Changing a nanobody against a DUF3558 domain-containing protein

The target was a DUF3558 domain-containing protein from Actinokineospora spheciospongiae.

Target sequence: MASLDPCEMLTDAQKRTLGVTGEPKPNETTSSKYCQWQVDDNPAVPDGYALGVLVFPESGIDQVNAVGEKTPVTVGSRRAIQSVRAGGSVCAISIEVTATSRVDVQASGDDAPELCTAALDAAKVVEPELP

Starting nanobody, numbered sequentially along the chain: QVQLQESGGGLVQAGGSLRLSCAAAGRISSDDNMGWFRQAPGKEREFVGTMVPVFGKTYYADSVKGRFIISRDNAKNTVYLQMNSLKPEDTAVYYCAASTKVDNYDGDMDYWGQGTQVTVSS

Structure prediction before any mutation:
Amino acid sequence: MASLDPCEMLTDAQKRTLGVTGEPKPNETTSSKYCQWQVDDNPAVPDGYALGVLVFPESGIDQVNAVGEKTPVTVGSRRAIQSVRAGGSVCAISIEVTATSRVDVQASGDDAPELCTAALDAAKVVEPELP
Amino acid sequence: QVQLQESGGGLVQAGGSLRLSCAAAGRISSDDNMGWFRQAPGKEREFVGTMVPVFGKTYYADSVKGRFIISRDNAKNTVYLQMNSLKPEDTAVYYCAASTKVDNYDGDMDYWGQGTQVTVSS
């Protein structure tokens, strides 16, 4: 879990499928690692959005920080939570890795329903790379 | 612990501007999320905007986009809310908030200020 590198989770072919146009932008905190890409080639979101992959080695899906409704979804065979954050500017799919760890796949842009579809599509690409 | 103290509230006419300040004391990191919320009488507290340093982005509620700007002076541990083109519906108590959790933009923030009143008269 802590050895996951979010910037290495997507192949070039997967990036083309998702519409990624930018280079990976890594960063980390004491509690998470993440990577961010610009996506400009997804026709469902023509204005573009930022795709983020966040690794939380010590925070599970029951610890997701969202004020609104958390919608249970399934990604592959894994439990996941869809949540809208930042007043509609972020939609995240939080994928269970263990009872105490997760990976979030998020799309951030202008407004929510297209962002949630984009985040879920990316989550389905990321999920097979999880331990 | 972190303490947050807002200032700069007051009475302003519609179309006017105010700048709110939020001074942070204690152990706050330049990587922590800091933002603003507001609560009008008889309404639930609502998200205004949050600066997320690790993503290099600031997120705003639709009702304030283009009118409000959040900025931060890390040397002073101070976050600002520049409010332009104010409307009577912007009347509220404004709260500064901070979170150490990178995924927390508008949820249960870890630290809250006491609030400062902004009144926009027509």
């Amino acid at each position: 879990m802590a050895s996951l590198d979010p910037c290495e989770m997507l192949t070039d072919a997967q990036k083309r499928t998702l519409g990624v146009t930018g280079e990976p932008k890594p960063n980390e905190t004491t509690s998470s690692k993440y990577c961010q890409w610009q996506v400009d080639d997804n026709p469902a979101v023509p204005d573009g959005y930022a795709l983020g992959v966040l690794v939380f080695p010590e925070s599970g899906i029951d610890q997701v920080n969202a004020v609104g409704e958390k919608t249970p979804v399934t990604v592959g065979s894994r439990r996941a939570i869809q949540s809208v954050r930042a007043g509609g500017s972020v939609c995240a799919i939080s994928i269970e890795v263990t009872a105490t760890s997760r990976v979030d796949v998020q799309a951030s842009g202008d407004d929510a329903p297209e962002l949630c579809t984009a985040a879920l599509d990316a989550a389905k690409v990321v999920e097979p790379e999880l331990p | 612990q972190v303490q947050l103290q807002e200032s700069g509230g007051g009475l302003v006419q519609a179309g006017g501007s105010l700048r709110l300040s939020c001074a942070a004391a204690g152990r706050i990191s330049s990587d922590d999320n800091m933002g603003w919320f507001r609560q009008a009488p008889g309404k639930e507290r609502e998200f205004v905007g949050t600066m997320v340093p690790v993503f290099g982005k600031t997120y705003y509620a639709d009702s304030v986009k283009g009118r409000f700007i959040i900025s931060r002076d890390n040397a002073k541990n101070t976050v600002y809310l520049q409010m332009n083109s104010l409307k009577p519906e912007d009347t509220a108590v404004y709260y500064c908030a901070a979170s150490t959790k990178v995924d927390n933009y508008d949820g249960d923030m870890d630290y809250w200020g006491q609030g400062t009143q902004v009144t926009v008269s027509s």

All structures and outcomes here were predicted by computation, and none was tested experimentally.

The first variant was Y59T/G107W. Binder Y59, in CDR2, lay against target A86, V90 and S108, while G107, in CDR3, only grazed target V67. This binder was predicted to be a weaker hit than the starting design. Neither new residue made steady contact, the pose shifted, and binder framework residue F47 came away from target A86 and G87. Losing the tyrosine ring or adding a bulky tryptophan could each have been responsible.

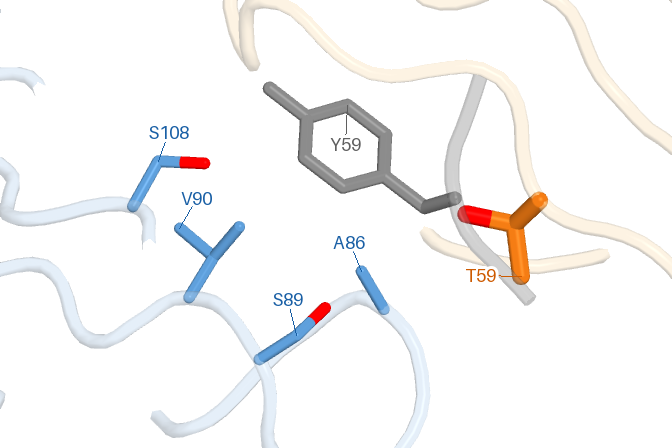
Y59T beside target A86, S89, V90 and S108, with the old side chain gray, the new one orange and target residues blue. The close-ups each come from a single predicted structure, whose polar contacts are dashed; the discussion ignores those that don't recur across predictions.

K101E, also made on the starting design, reversed the charge of a CDR3 residue that brushed target N65. Its predicted effect on binding was neutral, and it was dropped. The glutamate hydrogen-bonded to N65, but binder N104 lost its contact there, so gain and loss may have cancelled.

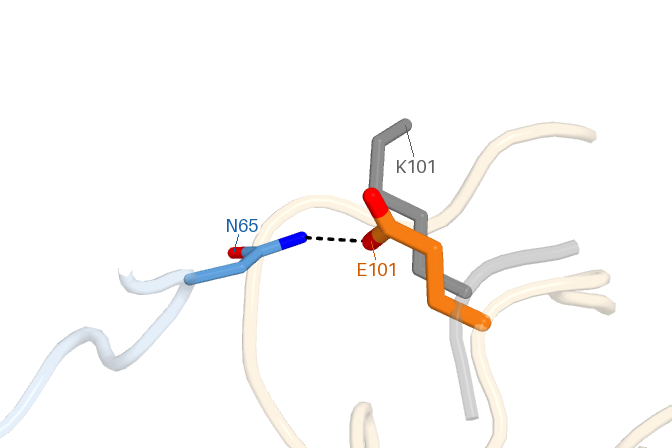
K101E beside target N65.

K57M replaced a CDR2 lysine in marginal contact with target Q36, A50 and S108. The modelled complex was likely tighter than the starting one, making this the best design so far and the base for further changes. The methionine only skimmed Q36, though binder V54 gained packing against target N27 and binder D103 gained a hydrogen bond to the backbone of target N65. Removing a charge with no partner from the interface edge may have helped.

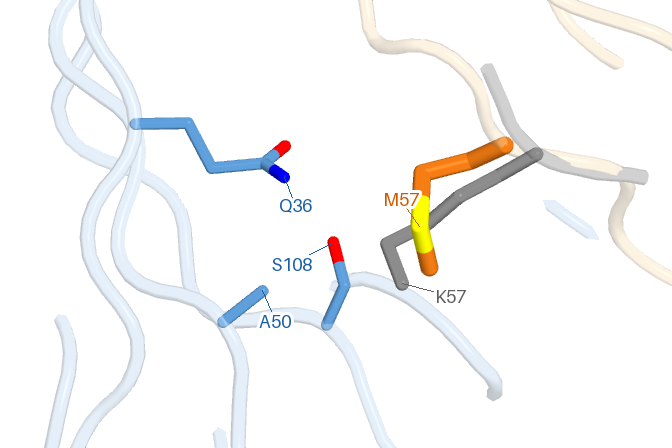
K57M with target Q36, A50 and S108.

N104S/D106Q changed two CDR3 residues. Binder N104 rested on target N65, while binder D106 lay against target R85 and A86 and hydrogen-bonded to the backbone of A86 and G87. Predicted affinity declined from the best design so far, and the pair was discarded. The serine hydrogen-bonded to N65, and the glutamine kept the backbone bonds but stopped packing against A86. Removing a negative charge beside target R85 was a plausible cost, although this variant alone could not separate the changes.

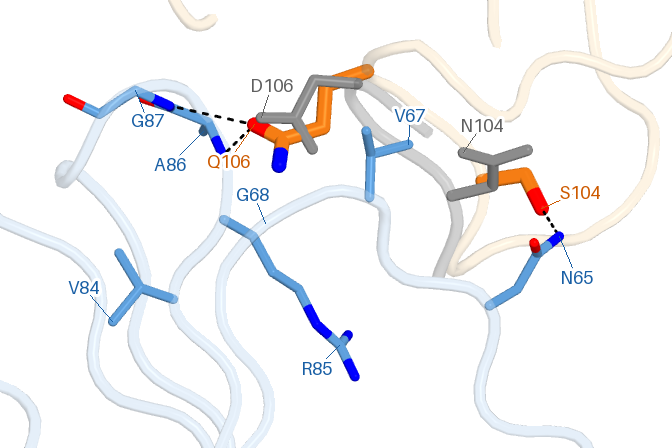
N104S/D106Q with target N65, R85, A86 and G87.

V102I enlarged a CDR3 valine that sat against target F56. The binder's predicted hold on the target was essentially unchanged, so valine stayed. Isoleucine met the same ring, and its extra carbon apparently found nothing more to grip.

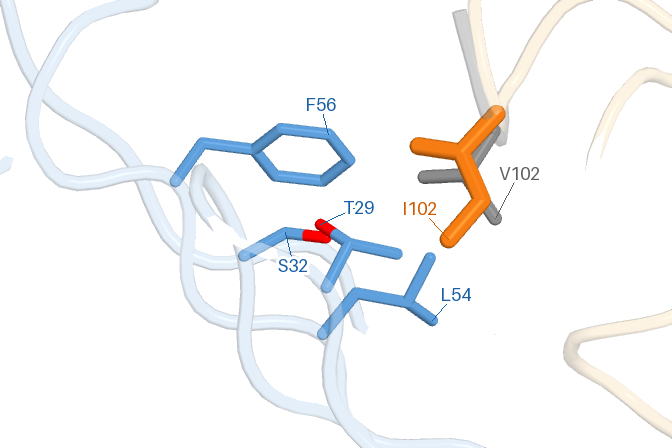
V102I near target T29, S32, L54 and F56.

D103Y replaced a CDR3 aspartate that formed a salt bridge with target R102, packed against target F56 and N65, and hydrogen-bonded to the N65 side chain and backbone. Its own backbone bonded to target R85, and it sat near the like charge of target D104. After the change, predicted affinity was far lower than for the best design so far. Tyrosine kept only the F56 contact, and neighbouring binder residues lost packing too. Any relief from charge repulsion was probably outweighed by losing the polar network.

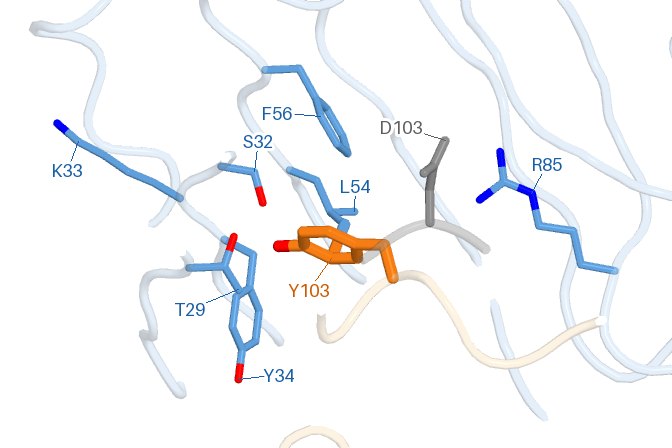
D103Y with target Y34, L54, F56 and R85.

D103L put leucine in place of the same aspartate, beside target F56, N65 and R102. This binder was predicted to be a far weaker hit than the K57M design. It could not be placed reliably on the target, leaving no contacts to interpret. Leucine is branched like aspartate, which suggested that shape could not substitute for the carboxylate.

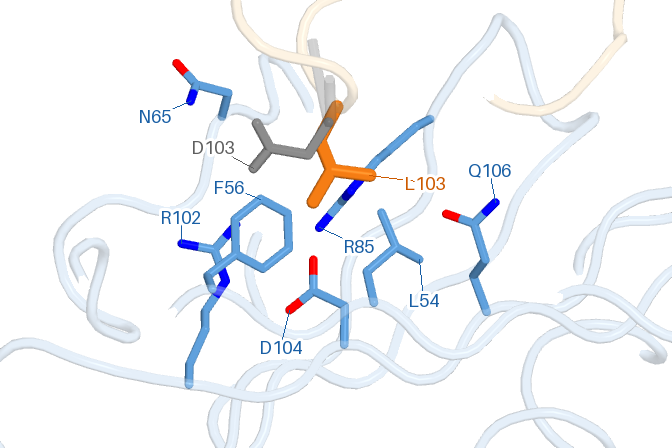
D103L laid onto the earlier design's pose, with target F56, N65, R85, R102 and D104.

D103K/Y105M changed that aspartate together with CDR3 residue Y105, which touched target R85, A86 and V90 and hydrogen-bonded to target Q106. The predicted effect on binding was severely detrimental, and neither change was kept. No dependable pose emerged. A lysine facing target R102 would be expected to repel it, but the methionine's share was unknown.

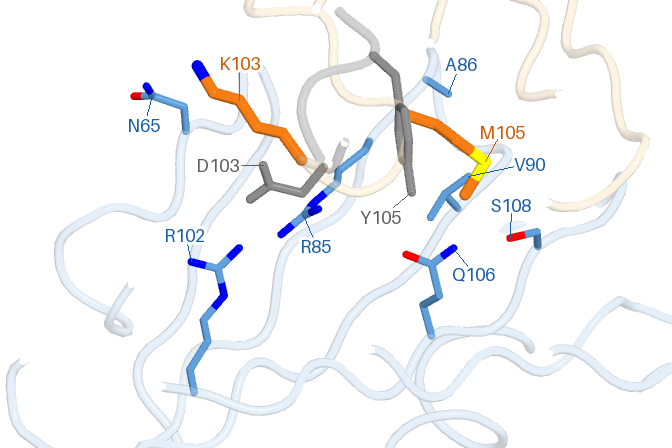
D103K/Y105M with target N65, R85, V90, R102 and Q106.

Y59V replaced the CDR2 tyrosine, which now covered target A86, S89, V90 and S108. The modelled complex was likely looser than with the best design so far. Valine reached A86 and S89 but not V90 or S108, so it was probably too short to span this patch.

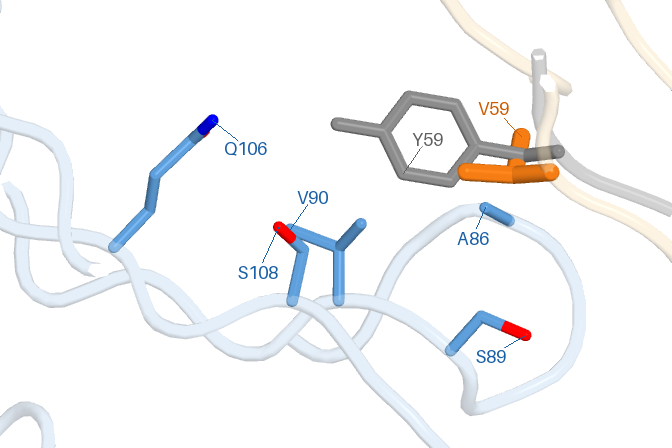
Y59V with target A86, S89, V90 and S108.

D103W exchanged the binder's salt-bridge partner for target R102 for a tryptophan. Predicted affinity showed a steep decline from the K57M design. The indole packed broadly against target F56, R85, A92, D104 and Q106, but the salt bridge and the bonds to target N65 were gone. More contact surface apparently could not make up for them.

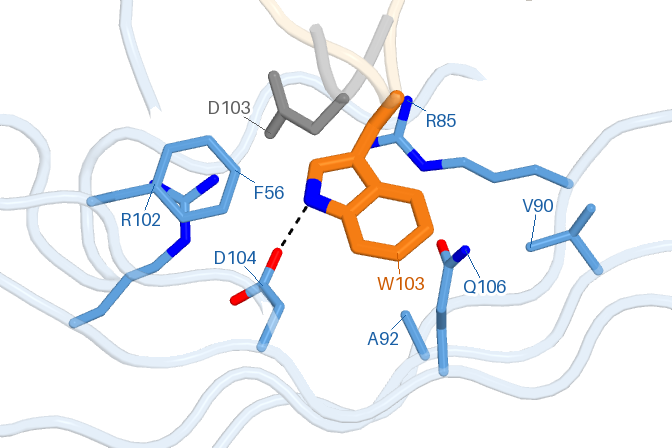
D103W among target F56, R85, A92, R102, D104 and Q106.

K101L put a hydrophobic residue in place of the binder lysine that lightly touched target N65. The predicted hold on the target was about the same, and lysine was retained. Leucine made no lasting contact, consistent with a peripheral position. Binder D103 lost its hydrogen bonds to N65 yet kept its salt bridge, hinting that the charge pair mattered more.

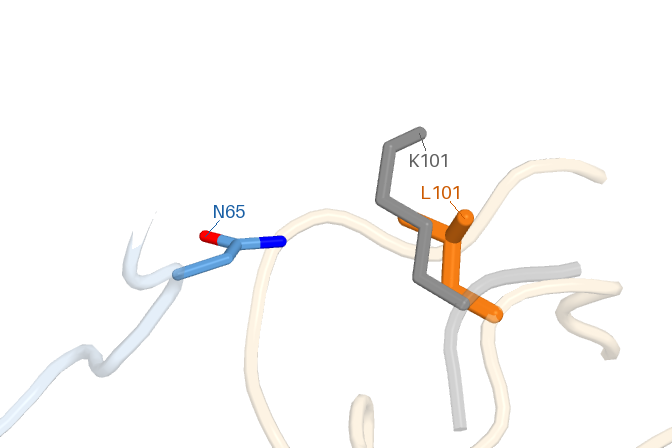
K101L beside target N65.

Y59H gave the binder a smaller ring where tyrosine covered target A86, S89, V90 and S108. Afterwards, predicted affinity was about level with the best design so far, and tyrosine stayed. Histidine packed against A86 and V90 and hydrogen-bonded to S89, while binder M57 picked up target A50 and S108. Set beside valine, this suggested that a flat ring reaching V90 was the useful feature.

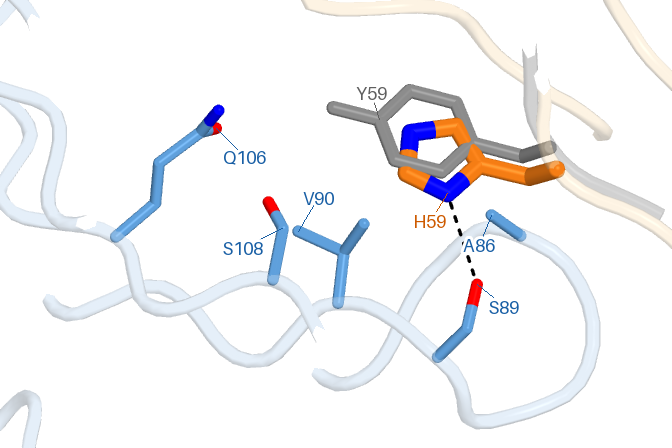
Y59H with target A86, S89, V90 and S108.

D103L/D106I replaced two binder aspartates, one paired with target R102 and the other bonded to the backbone of target A86 and G87. This binder was predicted to be a much weaker hit than the K57M design. Its position on the target was uncertain. D103L alone had behaved likewise, so little could be learned about D106I.

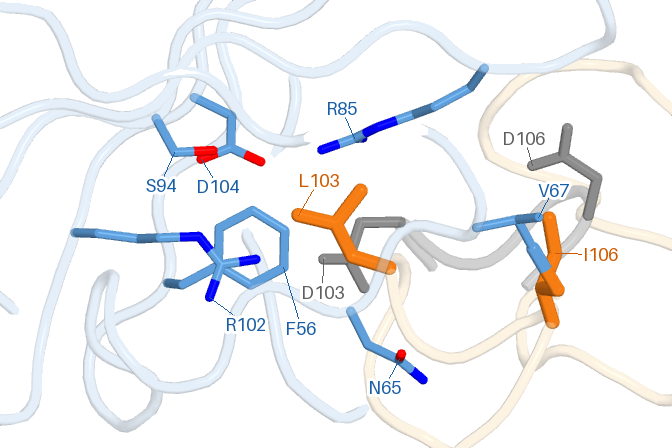
D103L/D106I with target F56, N65, R85 and R102.

Y105F removed the hydroxyl from the binder tyrosine that touched target R85, A86 and V90 and bonded to target Q106. The predicted effect on binding was favorable, and K57M/Y105F became the best design so far. Phenylalanine packed only against R85. Binder D106 gained a salt bridge to that arginine while losing its bond to target G87, so the benefit may have come from the loop settling differently.

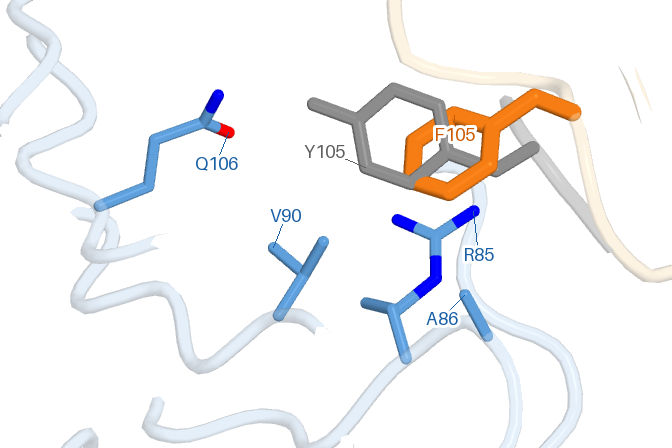
Y105F with target R85, A86, V90 and Q106.

N104S/F105Y shortened the binder asparagine resting on target N65 and restored the hydroxyl to the ring lying against target R85. The modelled complex was likely tighter than with K57M/Y105F, and both changes were kept. The serine only grazed N65 and R85, and the tyrosine packed against R85 without regaining its bond to target Q106. This variant differed from the K57M design only by N104S, so the serine accounted for the gain over that design, though its contacts did not explain why. It also pointed to D106Q as the liability in N104S/D106Q.

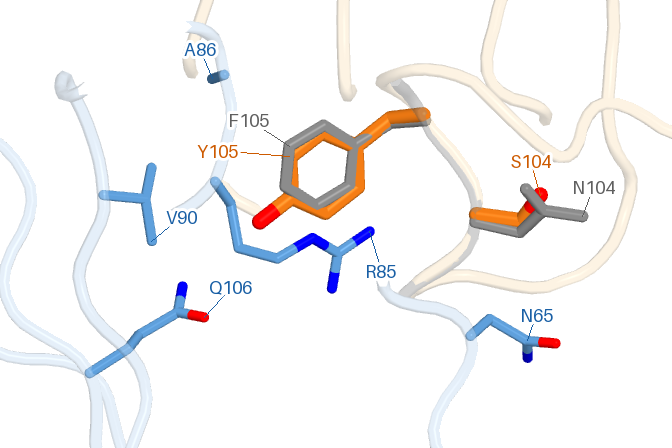
N104S/F105Y with target N65, R85, A86, V90 and Q106.

The best design overall was therefore K57M/N104S, predicted to bind far better than the starting nanobody.

Final sequence: QVQLQESGGGLVQAGGSLRLSCAAAGRISSDDNMGWFRQAPGKEREFVGTMVPVFGMTYYADSVKGRFIISRDNAKNTVYLQMNSLKPEDTAVYYCAASTKVDSYDGDMDYWGQGTQVTVSS

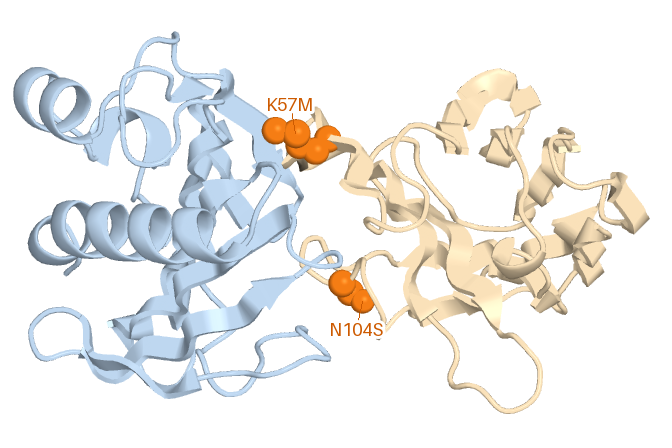
The whole final complex, with the target pale blue, the binder pale orange and the K57M and N104S side chains as orange spheres.

Against this target, the predictions favored above all an aspartate at binder position 103, paired with target R102 and bonded to target N65. Every variant with an aromatic, aliphatic or positive residue there fared far worse. They also preferred aspartate to glutamine at binder position 106, beside target R85 and A86, and accepted either tyrosine or phenylalanine at 105 against the same arginine. Binder position 59 did best with a ring, tyrosine or histidine, over target A86 and V90, and short branched residues were best avoided there.

Binder V54 and F55 supplied hydrophobic packing around target Y34, and binder F47 against target A86, although none was varied. Valine or isoleucine served at binder position 102 against target F56, and 101 tolerated positive, negative and hydrophobic side chains. The predicted gains that lasted came from the edge of the interface, with methionine at binder position 57 and a small serine at 104, while the acidic anchors stayed in place.